Q: What surface of the target does this binder cover?

A: The target is the phosphocarrier protein HPr from Borreliaceae. The binder, a nanobody, covers a mostly helical patch where an exposed phenylalanine lies among basic and polar side chains. All binding outcomes here are predicted from modeled complexes, and neither they nor the structures are measured.

Q: Here is the target sequence: MVKKEATIKAINGLHVRPASTFVKRAKEYISDVSIEADGKSVSGKSLFRLQTLELSVGKKLLVCADGADEERAANELAELIESFKE

And the starting nanobody: QVQLVESGGGLVQAGGSLRLSCAASGYTSSIYDMGWYRQAPGKERELVAGIILGGGSTYYADSVKGRFTISRDNAKNTVYLQMNSLKPEDTAVYYCAAGTENDDDFDYWGQGTQVTVSS

Structure prediction before any mutation:
Amino acid sequence: MVKKEATIKAINGLHVRPASTFVKRAKEYISDVSIEADGKSVSGKSLFRLQTLELSVGKKLLVCADGADEERAANELAELIESFKE
Amino acid sequence: QVQLVESGGGLVQAGGSLRLSCAASGYTSSIYDMGWYRQAPGKERELVAGIILGGGSTYYADSVKGRFTISRDNAKNTVYLQMNSLKPEDTAVYYCAAGTENDDDFDYWGQGTQVTVSS
């Protein structure tokens, strides 16, 4: 299992559009993907469950990946989160 | 299998209220989360509100926060969407959806119920 910290840079947070983009990308990895924030952990491949985290701009989270491609998944998904602008 | 049936839709004037119900039947013990989506003509379907049944965590779209409330009854097989202060832009077909713990997406969908808000 690999965990990578990411900070929400999008001014509107990880709202439905960037969350959808994240989920689509996360499903391309073999690894199980989860997002940890505020003592909660949800699947990073579930749009609804991901949105139950209140991920506003400046919020720190962990991208957790466990599987054959875990390091690439965690690194690339953390970078994706930080790439969202709006 | 799980079947979902929505009810409570209808025609209402702006500023009014409606309460939608979604009754689940079948293998309901497998349901982990439920949500409400809506689709207006010519628009993509959007998640409006959702609830994780075990812990009660909820989600609301920004356009409905403070106006809509998702809840469930004590039997845990029915969820409600209380819609207050309705606006013409809330006009849509509202769909109930449900998923299981091991699936990342909602697998079960209702037929939809029309909500029409007149000005």
């Amino acid at each position: 299992m690999v965990k990578k910290e990411a900070t929400i840079k999008a001014i509107n947070g990880l709202h439905v559009r960037p969350a959808s983009t994240f989920v689509k990308r996360a499903k391309e990895y073999i690894s199980d993907v989860s997002i940890e924030a505020d003592g909660k952990s949800v699947s990073g491949k579930s749009l609804f469950r991901l949105q139950t985290l209140e991920l506003s701009v400046g919020k720190k989270l962990l991208v957790c990946a466990d599987g054959a491609d875990e390091e690439r998944a965690a690194n690339e998904l953390a970078e994706l989160i930080e790439s969202f602008k709006e | 299998q799980v079947q979902l049936v929505e009810s409570g839709g209808g025609l209402v004037q702006a500023g009014g209220s409606l309460r939608l119900s979604c009754a689940a039947s079948g293998y309901t013990s497998s349901i982990y989360d439920m949500g409400w989506y809506r689709q207006a003509p010519g628009k993509e379907r959007e998640l409006v509100a959702g609830i994780i049944l075990g812990g009660g965590s909820t989600y609301y779209a920004d356009s409905v926060k403070g106006r809509f409330t998702i809840s469930r009854d004590n039997a845990k097989n029915t969820v409600y969407l209380q819609m207050n202060s309705l606006k013409p832009e809330d006009t849509a077909v509202y769909y109930c959806a449900a998923g299981t713990e091991n699936d990342d997406d909602f697998d079960y969908w209702g037929q939809g119920t029309q909500v029409t808000v007149s000005s």

How do they meet?

A: Numbering runs sequentially along each chain, with no antibody scheme. Binder Asp33, Leu47, Ile52, Tyr59 and Phe106 surround target Phe48. Binder Asp33 and the CDR3 backbone hold target Arg49, while binder Asp105 pairs with target Lys27. Every change is to the binder and is judged against the parent sequence, the best design so far.

Q: Is the mutant with p.Asp33Leu, p.Asp104Glu and p.Asp105Ser predicted to improve binding?

A: No; predicted binding is about the same, so the parent sequence stays. Leu33 in CDR1 keeps contact with target Phe48 but gives up the Arg49 salt bridge, which the longer Glu104 in CDR3 now supplies. Ser105 loses the bridge to target Lys27. The pose shifts, and binder Tyr37 replaces Tyr59 in hydrogen bonding to target Gln51. Gains and losses seem to cancel.

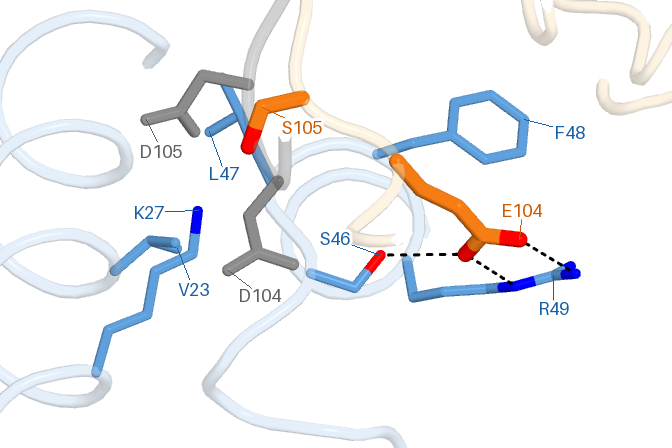
The changes p.Asp104Glu and p.Asp105Ser near target Lys27, Ser46 and Arg49, with old side chains gray, new ones orange and target residues blue. Dashes in these pictures mark polar contacts in a single prediction; the discussion ignores those that don't recur across predictions.

Q: Would you expect p.Ile51Phe, p.Ser57Arg and p.Asp104Arg to help engagement?

A: No, they should hinder it, and no reliable pose emerges. Binder Ile51 and Ser57 in CDR2 only graze the target, whereas Asp104 hydrogen bonds to target Ser43 and Ser46 beside Lys45. Adding arginines near a basic surface may cause repulsion.

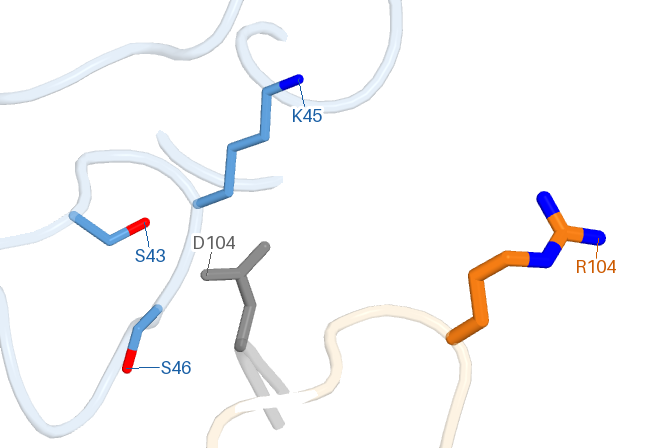
The change p.Asp104Arg beside target Ser43, Lys45 and Ser46.

Q: Rate p.Ser57Ala with p.Tyr59Gln: helps, hurts or neutral?

A: Hurts, by prediction, leaving the placement uncertain. Binder Ser57 has little contact to lose, but Tyr59 lies against target Phe48 and hydrogen bonds to Gln51. Glutamine can still hydrogen bond, so the missing aromatic face is a plausible cost.

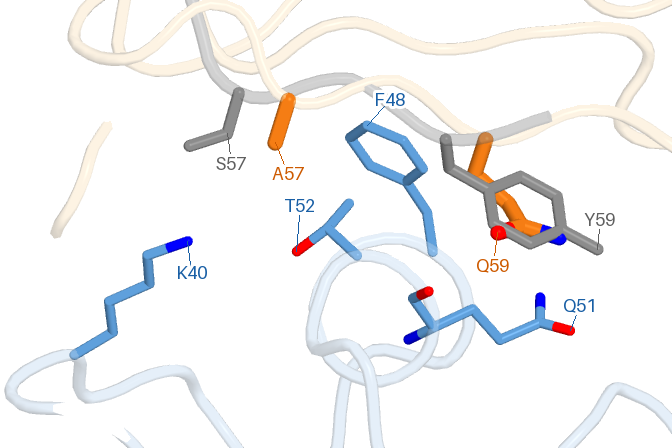
The changes p.Tyr59Gln and p.Ser57Ala near target Phe48, Gln51 and Thr52.

Q: With p.Asp33Gly, p.Gly50Leu and p.Thr100Tyr, is binding predicted to be more or less avid?

A: Less avid, with no dependable complex modeled. Glycine removes the binder side chain that meets target Phe48 and Arg49. Leu50 may crowd Phe48, and Tyr100 may disturb the CDR3 backbone that holds Arg49.

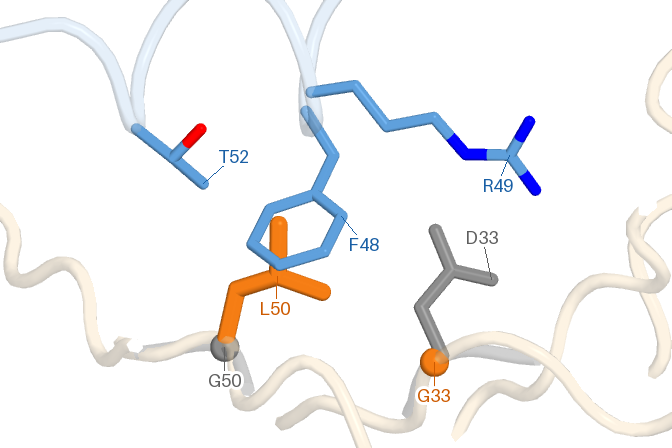
The changes p.Gly50Leu and p.Asp33Gly near target Phe48, Arg49 and Thr52.

Q: Do p.Asp33Leu, p.Tyr59Trp and p.Asp104Glu improve predicted binding?

A: Yes, an improvement, and this becomes the parent sequence. Leu33 offers target Phe48 a nonpolar neighbor, while Glu104 takes over the Arg49 salt bridge and hydrogen bonds to Ser46 and the Phe48 backbone. Trp59 gives up target Gln51 but spreads across Phe48, Thr52 and Glu54. In the shifted pose, framework Tyr37 reaches target Val16 and Gln51, although binder Thr100 and Glu101 release Arg49. The first mutant shares Leu33 and Glu104, so the edge probably comes from Trp59, from keeping Asp105, or both.

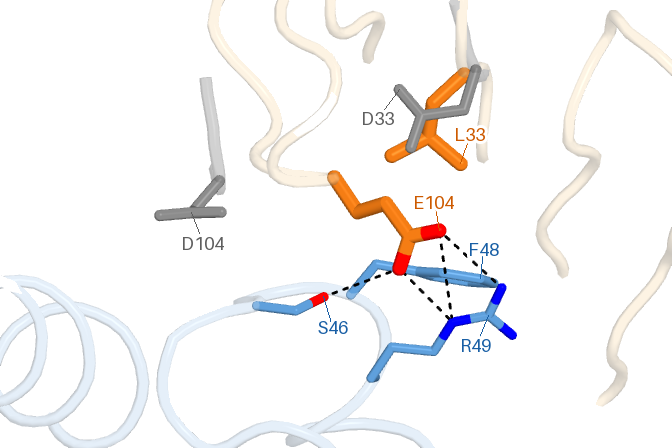
The changes p.Asp104Glu and p.Asp33Leu around target Ser46, Phe48 and Arg49.

Q: Should p.Trp59Ile and p.Glu104Asp help the binder engage?

A: No, they should hinder it greatly, and the pose becomes unreliable. Isoleucine lacks the broad ring that covers target Phe48 and Thr52. Aspartate keeps the charge but may be too short to reach target Arg49, which binder Leu33 cannot pair with.

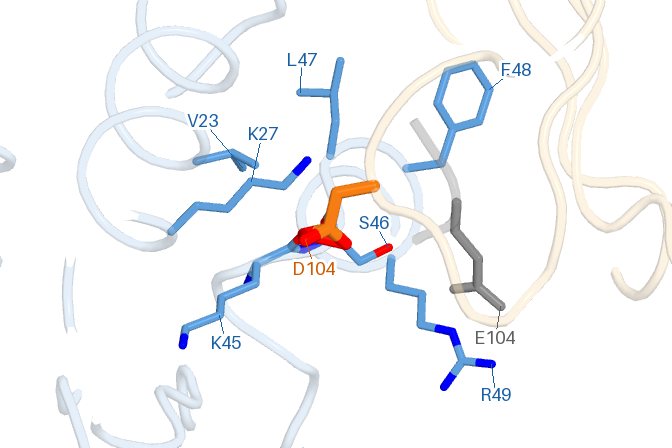
The change p.Glu104Asp near target Ser46, Phe48 and Arg49.

Q: How do p.Gly50Trp, p.Trp59Tyr and p.Glu104Leu rate?

A: They hurt badly in the prediction, which finds no convincing pose. Leu104 can form neither the salt bridge to target Arg49 nor a side-chain hydrogen bond. Tyr59 offers a smaller ring, and Trp50 adds bulk close to target Phe48. Any of these could contribute.

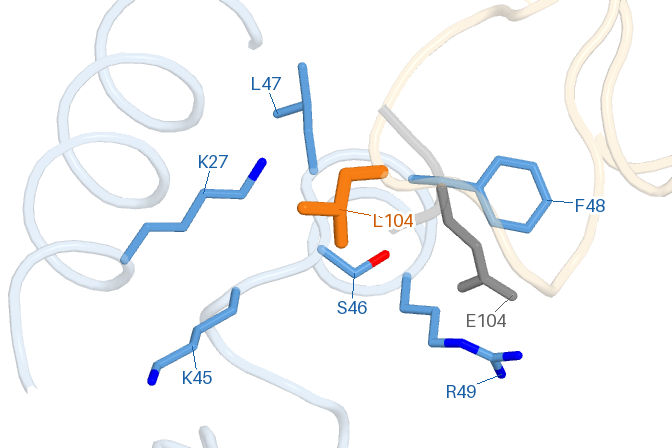
The change p.Glu104Leu near target Lys45, Ser46 and Arg49.

Q: Would p.Gly99Phe with p.Asp105Ser bind more or less avidly than the parent sequence?

A: Less avidly, as modeled. Phe99 in CDR3 finds no lasting contact, and Ser105 gives up the salt bridge to target Lys27 and a hydrogen bond to the Leu47 backbone. Binder Phe106 gains target Leu47, but Ile52 leaves Phe48 and Glu104 loses its Arg49 bridge. Here the polar losses appear to go unrepaid.

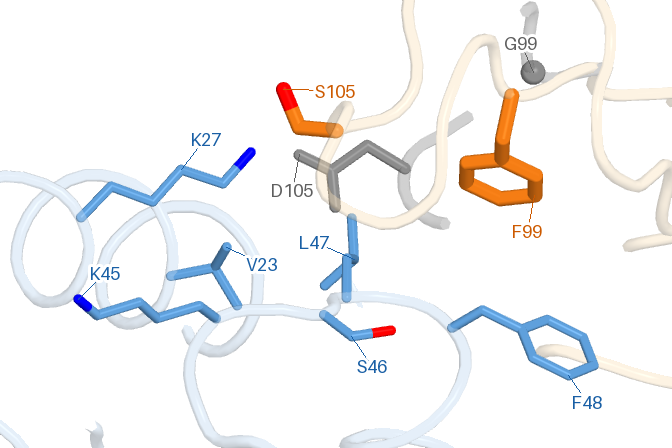
The changes p.Asp105Ser and p.Gly99Phe near target Lys27, Leu47 and Phe48.

Q: Are p.Asp103Gln and p.Glu104Tyr a predicted improvement?

A: No, a large regression, without a trustworthy pose. In the parent sequence, these CDR3 acids pair with target Lys27 and Arg49 respectively. Neutralizing both probably removes much of the loop's attraction to this basic patch.

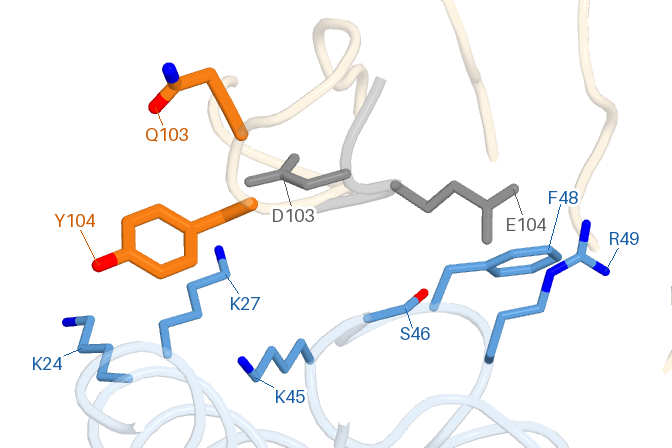
The changes p.Glu104Tyr and p.Asp103Gln near target Lys27, Ser46 and Arg49.

Q: Would you expect p.Trp59Thr, p.Glu104Asn and p.Asp105Tyr to aid engagement?

A: No, they should impair it severely; the binder cannot be placed with confidence. Threonine offers target Phe48 far less surface than tryptophan, and the CDR3 changes remove charged partners for target Arg49 and Lys27. Their separate costs are unknown.

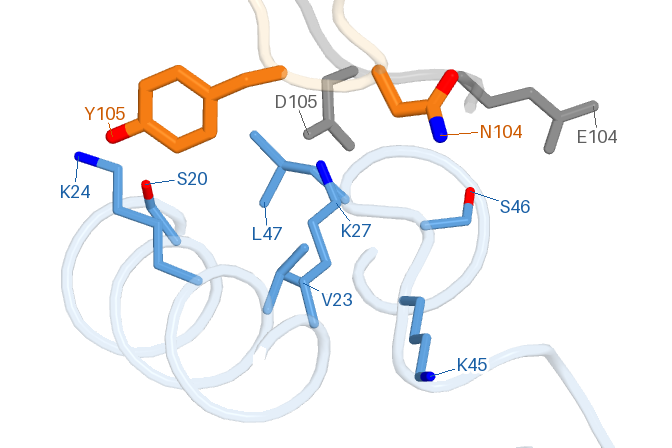
The changes p.Glu104Asn and p.Asp105Tyr near target Lys27, Lys45 and Ser46.

Q: Do p.Leu53Ile, p.Trp59Tyr and p.Glu104Asp help, hurt or make no difference?

A: They are predicted to hurt greatly, with no settled pose. Binder Leu53 has no regular target contact. The other changes restore starting residues, but alongside Leu33. Inferring from the starting design, Asp104 may suffice only while binder Asp33 looks after target Arg49.

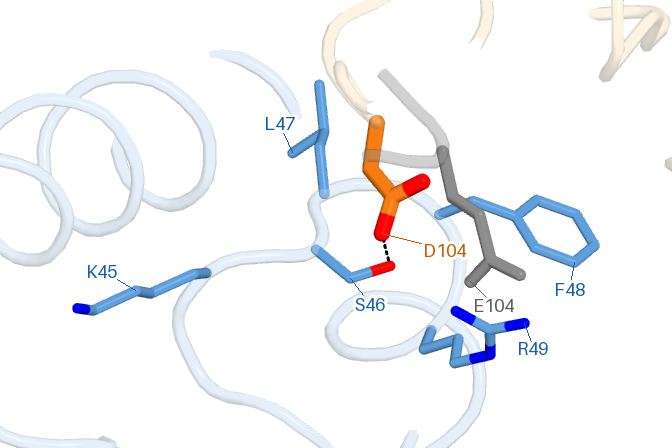
The change p.Glu104Asp beside target Lys45, Ser46 and Arg49.

Q: Is the mutant with p.Leu33Val and p.Ile52Phe more or less avid?

A: Less avid, by prediction. Both new side chains still meet target Phe48, and Phe52 also reaches Arg49. However, binder Leu47 loses target Gln51, and binder Asp62 loses a backbone hydrogen bond with target Glu54. Reshaping the pocket around Phe48 may loosen the neighboring fit.

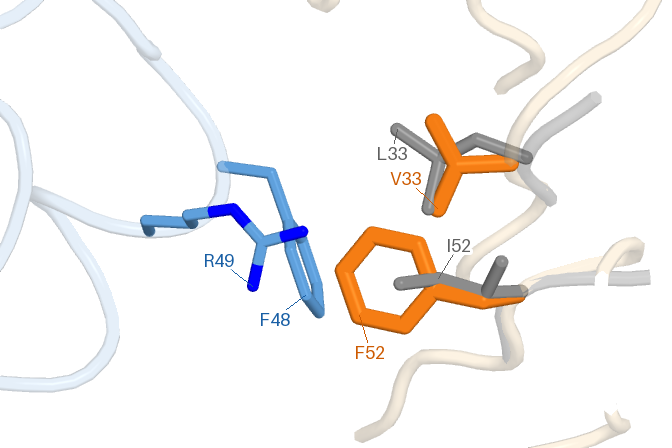
The changes p.Ile52Phe and p.Leu33Val beside target Phe48 and Arg49.

Q: Do p.Gly50Phe and p.Asp105Gln improve modeled binding?

A: No, a regression. Phe50 rests against target Phe48 and Thr52, but Gln105 loses the Lys27 bridge and merely brushes Phe48. The pose shifts: binder Tyr32 and Ile52 gain target Arg49, while Tyr37 loses Val16 and Gln51. Bulk at position 50 may push the binder off its framework contacts.

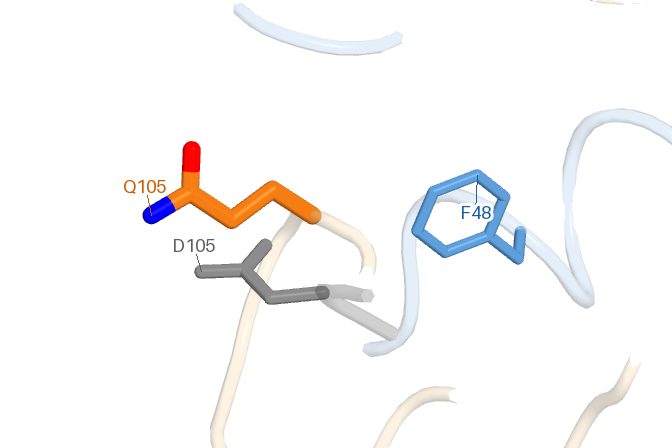
The change p.Asp105Gln near target Phe48.

Q: Should p.Asp103Glu, p.Glu104Thr and p.Asp105Lys help engagement?

A: No, they should hinder it greatly, and no credible pose is found. Glu103 stays acidic, but Thr104 cannot form a salt bridge with target Arg49, and Lys105 puts a positive charge by target Lys27. Poorer charge matching is the likely explanation.

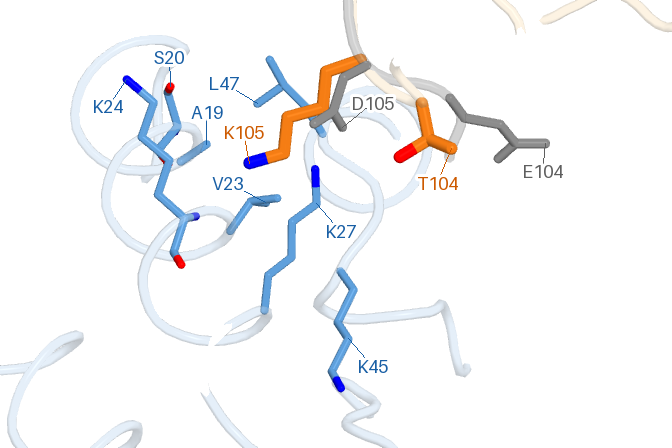
The changes p.Glu104Thr and p.Asp105Lys near target Lys24, Lys27 and Lys45.

Q: What is the rating for p.Gly99Phe with p.Asp107Ala?

A: Helps, by prediction, and both enter the parent sequence. Neither CDR3 position had a lasting contact, but Phe99 now lies against target Leu47 and Phe48, with Ala107 grazing Leu47. Binder Asp105 gains target Ser20 and Val23, while Glu104 trades its Ser46 hydrogen bond for a backbone bond with Leu47. Binder Ile52 leaves Phe48. Since Phe99 finds no partner in the earlier mutant with Ser105, its fit seems to depend on the surrounding loop.

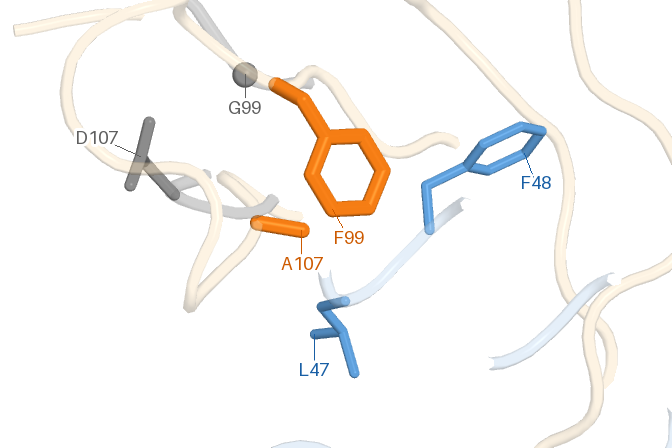
The changes p.Gly99Phe and p.Asp107Ala beside target Leu47 and Phe48.

Q: With p.Tyr32Asn, p.Glu104Lys and p.Phe106Met, does predicted avidity rise or fall?

A: It falls. Asn32 and Met106 lose the light contacts their aromatic predecessors make. Lys104 gives up target Ser46 and the Leu47 backbone and only skims Lys27, while binder Asp105 loses target Ser20. Reversing the charge probably unsettles the loop on this basic surface.

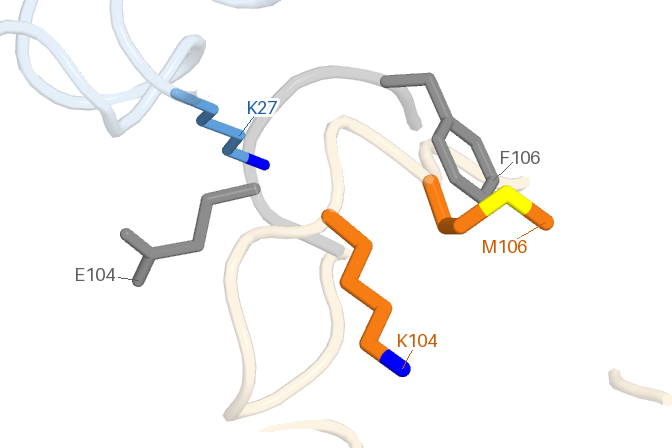
The changes p.Glu104Lys and p.Phe106Met near target Lys27.

Q: Are p.Gly54Ser and p.Asp105Ser predicted to improve binding?

A: Yes, an improvement, and both are kept. Binder position 54 has no steady contact before or after, so contacts do not explain its role. Ser105 gives up target Ser20, Lys24 and the Lys27 salt bridge, but stays against Val23 and Lys27 and bonds backbone to backbone with Lys45. Binder Asp103 now pairs with Lys27, and Glu104 regains its Ser46 hydrogen bond. That handover may be why serine suits this loop, unlike in earlier mutants.

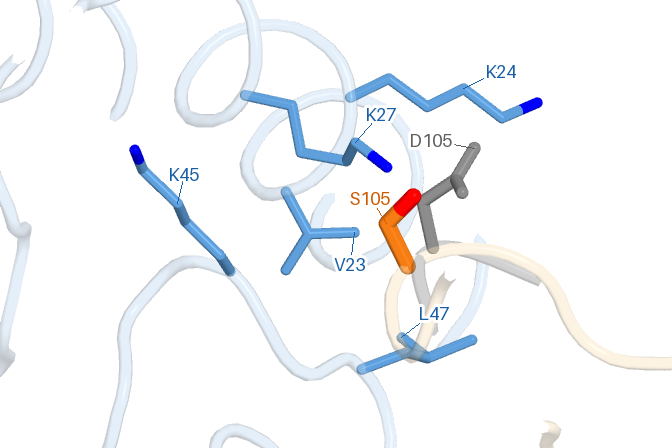
The change p.Asp105Ser among target Val23, Lys27 and Lys45.

Q: Which design is best overall?

A: That last mutant, carrying p.Asp33Leu, p.Gly54Ser, p.Tyr59Trp, p.Gly99Phe, p.Asp104Glu, p.Asp105Ser and p.Asp107Ala. It is predicted to bind far better than the start, though the modeled interface is only moderately certain.

Its sequence is: QVQLVESGGGLVQAGGSLRLSCAASGYTSSIYLMGWYRQAPGKERELVAGIILSGGSTWYADSVKGRFTISRDNAKNTVYLQMNSLKPEDTAVYYCAAFTENDESFAYWGQGTQVTVSS

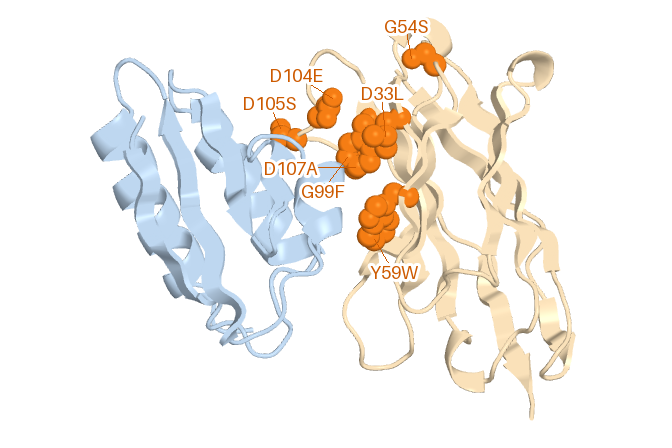
The final complex, with the target pale blue, the binder pale orange and side chains that differ from the start as orange spheres.

Q: What does this target want from a binder?

A: The predictions favor nonpolar side chains around target Leu47 and Phe48, supplied by binder Leu33, Leu47 and Phe99, with a broad ring at 59 over target Thr52 and Glu54. Framework Tyr37 adds contact with target Val16 and a hydrogen bond to Gln51. They also favor well-placed CDR3 acids: Glu104 for target Ser46 and Arg49, and Asp103 for Lys27, beside which a small serine can serve at 105.

They disfavor positive charge at binder positions 104 and 105, bulk at 50, and replacing Trp59 or Glu104. Because these changes always come in groups, the combinations are better supported than any single residue.